# Shaping a minibinder against a Gilsonvirus KTSC domain

A leucine on one of the target's helices was the most distinctive residue of this site: four side chains of the starting design converged on it. The target was a KTSC domain-containing protein from Gilsonvirus, possibly just one domain of it, and the binder was a 91-residue miniprotein. Every structure and outcome here was computed rather than measured.

Target sequence: MFIDDPSIFLKDAEDETYVGLDSYSGGYPYRATTLKEVHFFSTVEEAEEYANHWPGRFTIHRLTSMNSERIS

Starting binder: MIRYAARAELESGRVYRFSPDDLNAAPLPTADAARYQTAILAMLRVALAERGAEPERFGLLLSPDGREAVILVRVRGRRLRIAIEFTRVNQ

Predicted starting complex, target first:
């Protein structure tokens, strides 16, 4: 489904910063300093798998027409 | 008077640029997400030359000062994720 998937992203659970993936390290989470750096997952499952694999505490969010909403 | 230019970059790497004159009638940047969405959609429709491109499940992530955004739009059934950046220009 076109829109349902690529709108999922992570925030750091402690400081609410957005999460980018560092391609050099194979996807290690880093603090995105620009919105272009924010990583978008295709599904909630992919984001959950990422959050369970990599170190850190994350909240999962979805883009909406006016901003975003937290999923978990 | 502070003037801005805008740069919209698609995931493909394609870039569309908007001059201060393009931005003049709908003041951008703005921190008001509803105004931002309205103005940006109008600009993107013109820039993409796509007719009938209506957003379904349109997404917007907007920086606090309105100078950066990530916008998700649907064009002819295809998803486009667009990064938008506003920069000051000398006048």
């Amino acid at each position: 489904m076109f829109i349902d998937d690529p709108s999922i992203f992570l925030k750091d659970a402690e400081d609410e910063t957005y999460v980018g993936l560092d391609s050099y390290s194979g996807g290690y989470p880093y603090r995105a300093t620009t919105l272009k750096e924010v990583h978008f997952f295709s599904t909630v499952e992919e984001a959950e798998e990422y959050a369970n694999h990599w170190p850190g505490r994350f909240t999962i969010h979805r883009l909406t027409s006016m901003n975003s909403e937290r999923i978990s | 008077m502070i003037r801005y230019a805008a740069r919209a970059e698609l995931e493909s790497g394609r870039v569309y640029r908007f001059s201060p004159d393009d931005l003049n009638a709908a003041p951008l940047p703005t921190a008001d997400a509803a105004r931002y969405q309205t103005a940006i959609l109008a600009m993107l429709r013109v820039a993409l030359a796509e007719r009938g491109a209506e957003p379904e499940r349109f997404g917007l992530l907007l920086s606090p000062d309105g100078r950066e955004a990530v916008i998700l739009v649907r064009v002819r059934g295809r998803r486009l994720r667009i990064a938008i950046e506003f920069t000051r220009v000398n006048q």

That leucine was L35, touched by the binder's L61, S63, E68 and V70. Nearby, binder L60 paired its backbone with target T64. Each step edited the incumbent, the best design so far, and was compared with it.

## R7L + R74P

My guess, from the modelling, was that R7L + R74P left binding about unchanged, so the incumbent stayed. Position 7 made no steady contact either way. In the binder's fourth strand, R74 had rested against target F2 and I3, while proline only grazed D5, suggesting that this packing was dispensable.

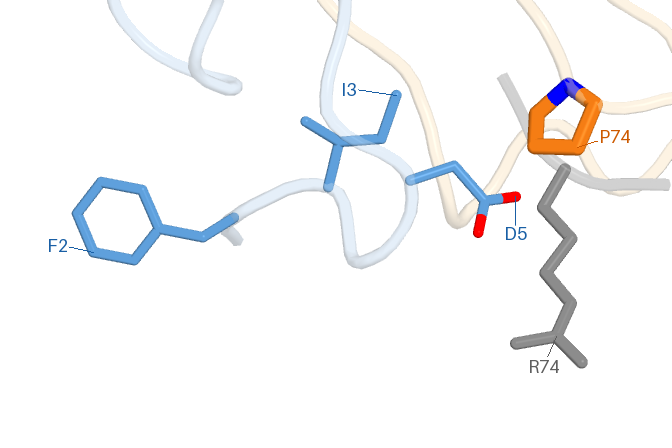
R74P beside target F2, I3 and D5, with the old side chain gray, the new one orange and target residues blue. The close-ups each come from a single predicted structure, whose polar contacts are dashed; the text follows the consensus of the predictions, so the two can differ.

## D65N

Here was the call for D65N: predicted binding was up, and the edit was kept. Neither loop residue held the target steadily, but binder P64 reached target E16, and binder L61 traded target Y18 for F40. Removing a negative charge may have eased the loop's approach to acidic E16.

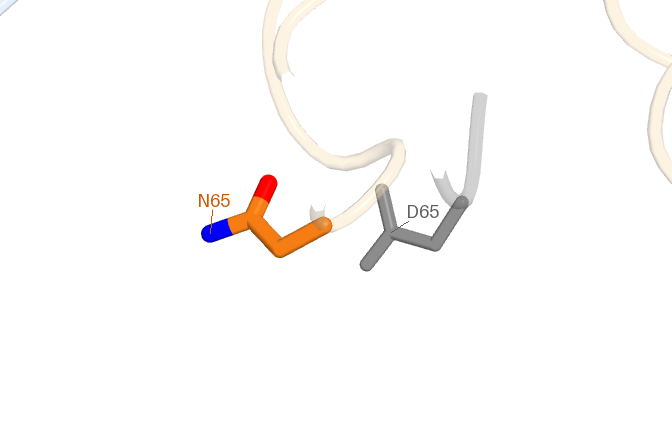
D65N, with the old binder laid onto the new pose and no target residue close enough to draw.

## S19T + D21N + P64D

In our calculations, S19T + D21N + P64D was predicted to strengthen binding, and all three were carried forward. Loop positions 19 and 21 had no steady contacts. Where proline had simply leaned on target E16, D64 added a backbone hydrogen bond to it and a salt bridge with target K11. These plausibly outweighed placing two acids close together, although P64D was not tested alone.

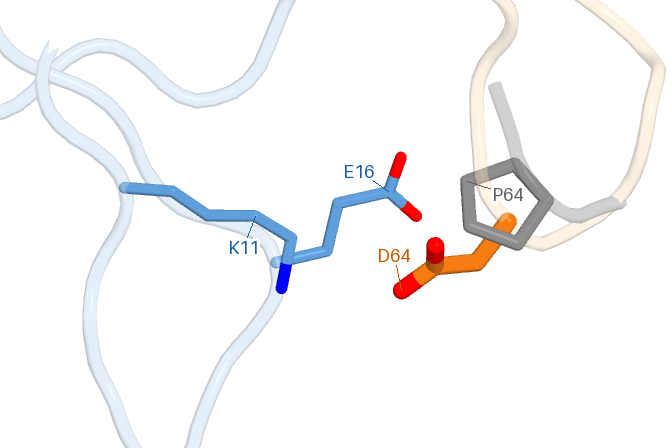
P64D with target K11 and E16.

## N65V + G77I + R79K

Predicted affinity for N65V + G77I + R79K went down sharply. Binder N65 had brushed target E16, R79 had lain against D5 and P6, and G77 had no steady partner. The variant could not be placed reliably, so contacts offered no explanation. Isoleucine may have strained a loop that needed glycine's flexibility.

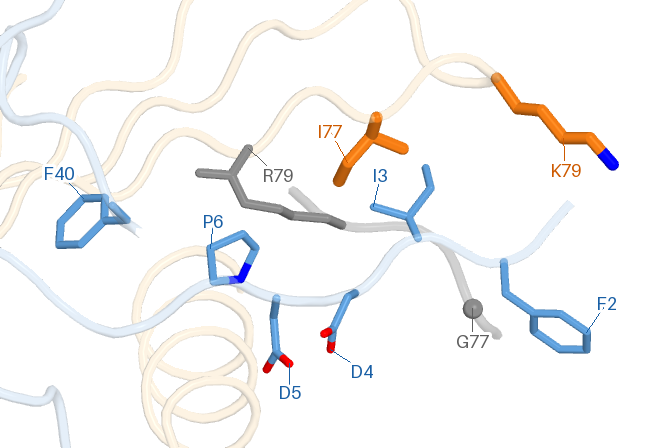
R79K and G77I, laid onto the earlier design's pose, near target F2, I3, D4, D5, P6 and F40.

## R79K + R81W

The computed binding call for R79K + R81W was a loss. In the binder's fifth strand, K79 still touched target P6 and bonded to the backbone of D4. But R81 had hydrogen-bonded to the backbones of target L35, K36 and V38 while resting on F40, and tryptophan merely skimmed K36. Losing arginine's several donors seemed the likelier cause.

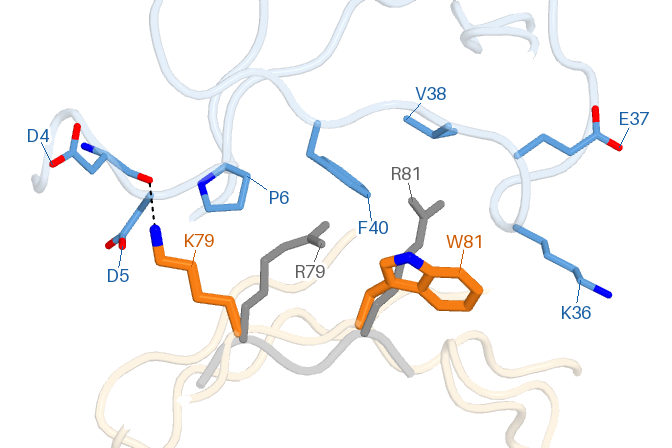
R79K and R81W with target D4, D5, P6, K36, V38 and F40.

## S12T + D32E + L44R

Variant S12T + D32E + L44R behaved as an improved binder in the model and became the incumbent. None of these positions, one in a loop and two in the helix, touched the target steadily, so the effect was presumably indirect. Binder Y36 took over from Q37 in bonding to target S65's backbone and settled against M66. Binder L60 gained a second backbone pairing, with target S68.

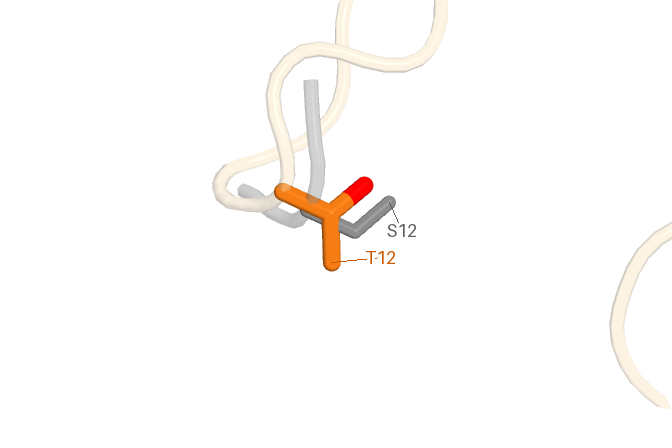
S12T, with no target residue close enough to draw.

## L62A + A69L + R81P

The prediction was that L62A + A69L + R81P greatly weakened binding. Binder A62 kept the backbone bond to target N67 but lost leucine's packing there, and position 69 still only grazed L35. Proline, a poor fit for strands, gave up all of R81's contacts. The binder's links to target S68 and K11 also disappeared.

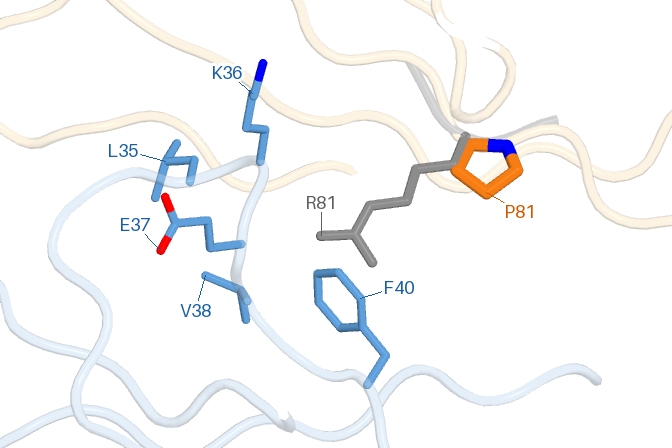
R81P with target L35, K36, V38 and F40.

## Y36L + L62S + S63R

For Y36L + L62S + S63R, the call was that predicted binding was far down. Binder R63 gained a salt bridge with target E16 and a bond to T33's backbone. However, L36 lacked the hydroxyl to bond with target S65, S62 hardly reached N67, and the links to S68 and K11 went. The new bonds apparently could not compensate.

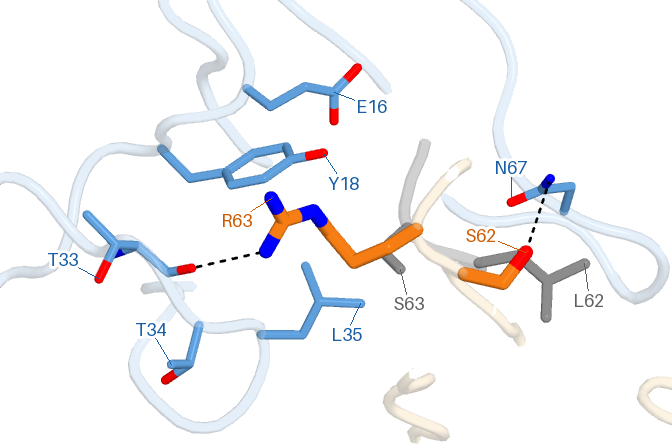
S63R and L62S with target E16, T33, L35 and N67.

## F58L + L62D + R81Y

F58L + L62D + R81Y was predicted to weaken binding severely. It replaced the binder residues that met target S65, N67 and the backbone around K36. No trustworthy complex emerged, so the damage could not be assigned to any one edit.

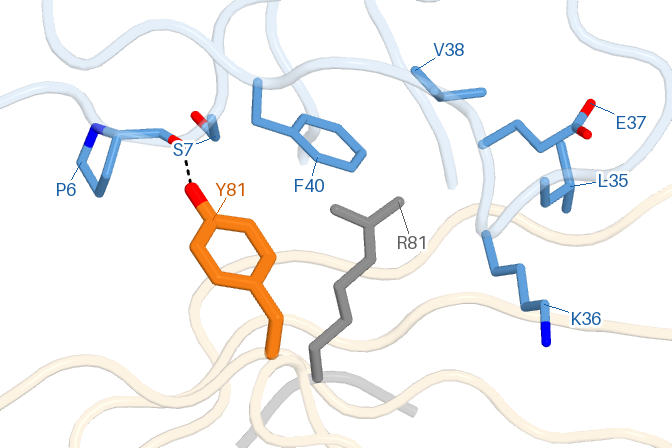
R81Y with target L35, K36, V38 and F40.

## F58D

Predicted affinity for F58D fell steeply. The ring, on the binder's third strand, had lain against target S65; aspartate touched M66 instead. Binder Y36 and L60 lost their bonds to target S65 and S68. I inferred that a small, charged side chain could not support this stretch as the ring had.

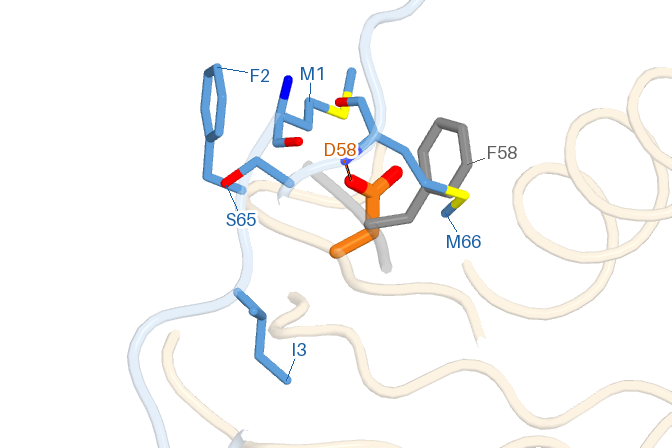
F58D with target S65 and M66.

## L60H

The modelled call for L60H was a large loss. Leucine's backbone had paired with target T64 and S68, whereas histidine touched and bonded to M66. Binder L62 also let go of target N67. Although the lost pairings belonged to the backbone, the side chain seemed to govern whether the strands lined up.

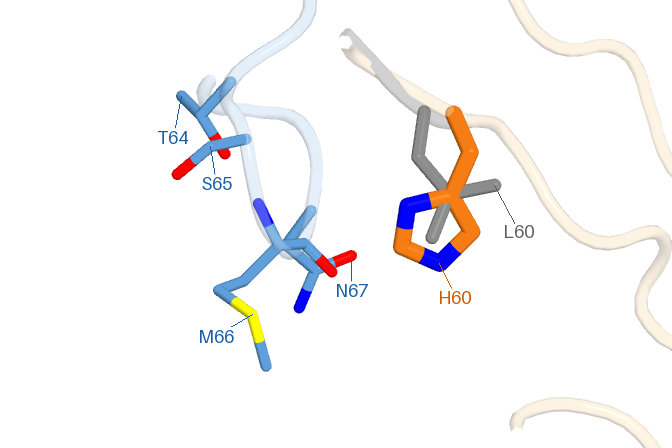
L60H with target T64, S65, M66 and N67.

## L60P + V73I + R74G

Variant L60P + V73I + R74G was modelled as a badly compromised binder. Proline has no amide hydrogen to donate, and both of position 60's backbone pairings vanished. Position 73 made no steady contact, while G74 lost arginine's hold on target F2 and D5. Since position 74 had tolerated proline earlier, L60P was the stronger suspect.

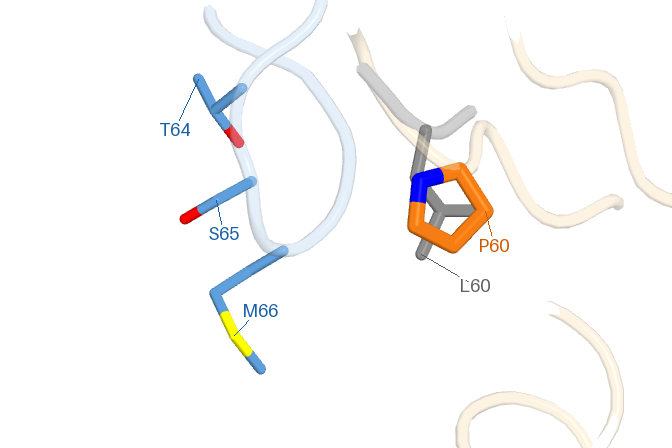
L60P with target T64, S65 and M66.

## V70F

My guess, following the computation, was that V70F weakened binding. Like valine, the ring on the binder's fourth strand touched target L35 and F40. But binder L72 lost F40, and R81 lost its bonds to L35 and K36. The extra bulk probably crowded these neighbours.

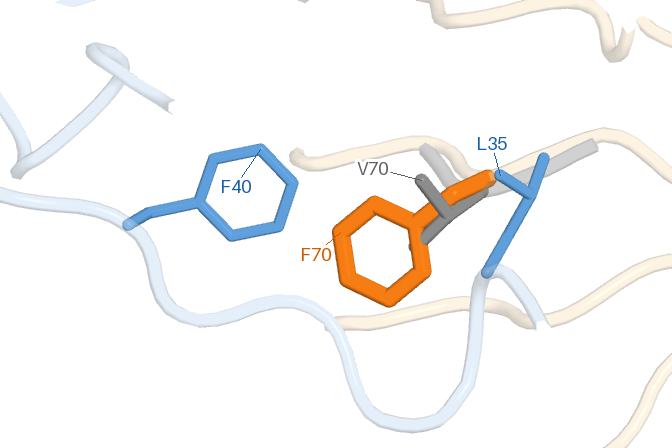
V70F with target L35 and F40.

## L60Y

The call for L60Y was that computed binding was down. Tyrosine kept the backbone pairing with target T64 but not S68, and binder D64 lost its bonds to target K11 and E16. Preserving one pairing may explain why the drop was smaller than with histidine.

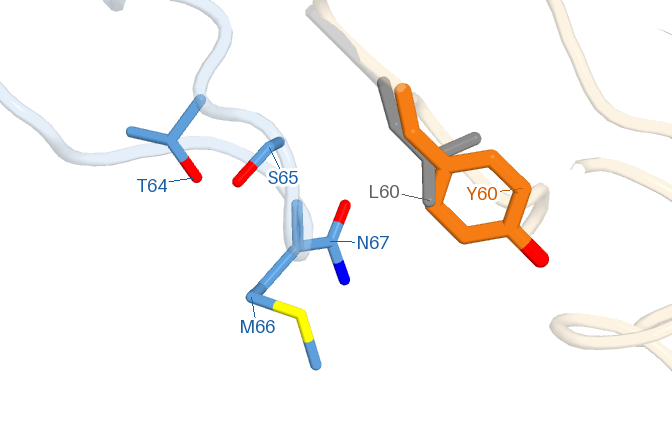
L60Y with target T64, S65, M66 and N67.

## L60E + R74E

Our calculations predicted that L60E + R74E weakened binding greatly. Binder E60 lost both backbone pairings and only skimmed target L63, T64 and M66. E74 gave up the salt bridge with target D5, which an acid would tend to repel. Either could have contributed, but position 60 had already proved sensitive on its own.

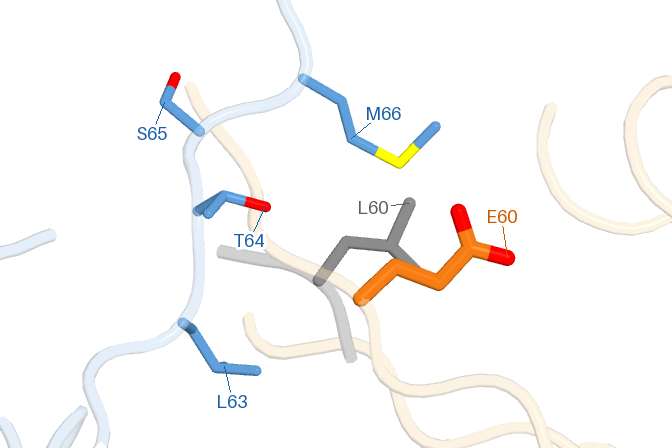
L60E with target L63, T64, S65 and M66.

## F58Y + E68Y + R81Q

Predicted affinity for F58Y + E68Y + R81Q dropped a long way. Binder Y58 still lay against target S65. Y68 kept touching target L35 but lost glutamate's hydrogen bonds to T34 and L35, and Q81 kept only the contact with F40. Packing alone, it appeared, could not replace the polar network around this helix.

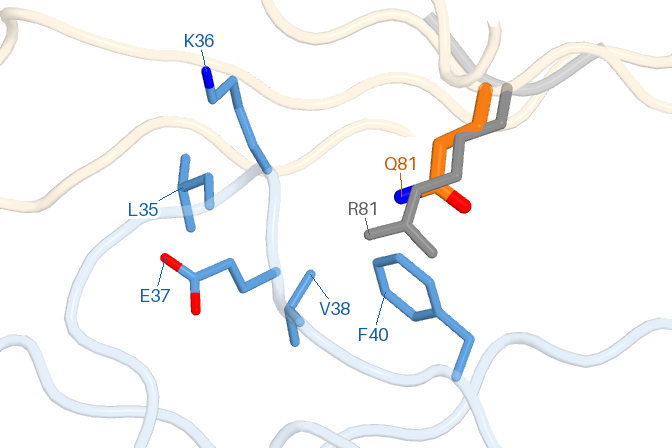
R81Q with target L35, K36, V38 and F40.

## F58Y + R81K

The computed verdict on F58Y + R81K was a loss. Binder Y58 added a bond to target S65's backbone. K81 kept the bonds to target K36 and V38 but missed L35, and binder E68 lost its bond to T34. Lysine seemed only a partial substitute for arginine's broader head, though the tyrosine could not be cleared.

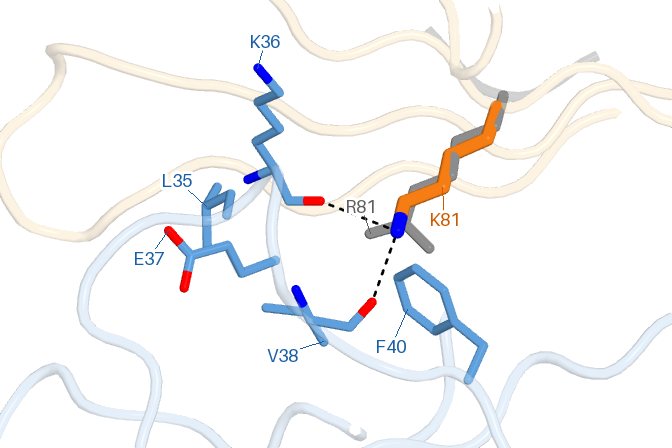
R81K with target L35, K36, V38 and F40.

## R57K + L60P + L72K

Variant R57K + L60P + L72K came out as a far weaker predicted binder, with no dependable placement. Binder R57 had touched target F2, and L72 had nestled against M1, F40 and L63. A charge in that greasy patch and a proline in the pairing strand were both plausible causes.

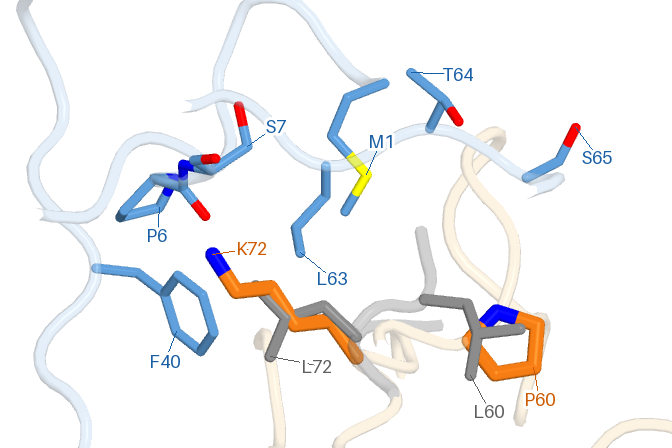
L60P and L72K, laid onto the earlier design's pose, near target M1, F40, L63, T64 and S65.

## L61N + A83W

The prediction was that L61N + A83W strengthened binding, and both edits were kept. Binder N61 gave up target L35 but stayed against F9 and hydrogen-bonded to S68. W83 extended alanine's contact with target K36 to include L35, and binder L60 now packed along target S65, M66 and N67. Tryptophan may have covered what the leucine had left, but neither edit was tested alone.

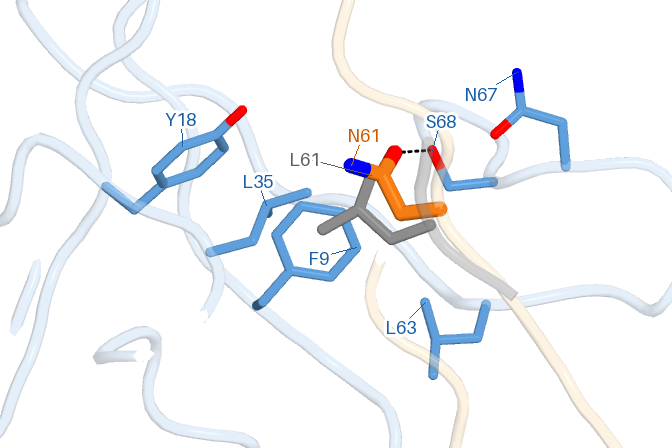
L61N with target F9, Y18, L35, L63, N67 and S68.

## What this target wants

That last variant was the best overall, predicted to bind far better than the start and with a confidently modelled interface. It carried S12T, S19T, D21N, D32E, L44R, L61N, P64D, D65N and A83W.

Final binder: MIRYAARAELETGRVYRFTPNDLNAAPLPTAEAARYQTAILAMRRVALAERGAEPERFGLNLSDNGREAVILVRVRGRRLRIWIEFTRVNQ

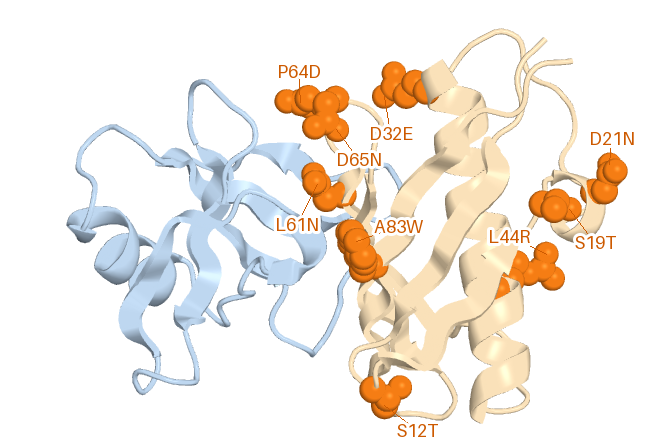
The final complex, with the target pale blue, the binder pale orange and side chains that differ from the start as orange spheres.

The predictions favored a binder strand paired with the target from T64 to S68. Leucine at binder position 60 beat every replacement tried, with F58, L62 and Y36 providing nonpolar support and N61 adding a hydrogen bond.

Around target L35 and F40, they favored a compact V70, a hydrophobic L72 and a broad W83, alongside hydrogen bonds from E68 and R81. Every variant lacking that arginine fared worse, although each carried other edits too. In the binder's loop, the favored pairing was an acid at 64, facing target K11, and a neutral asparagine at 65.

The models argued against proline, charged or aromatic residues at binder position 60, aspartate at 58 and a bulky ring at 70. Above all, they disfavored new contacts that came at the cost of the strand pairing or the hydrogen bonds around target L35.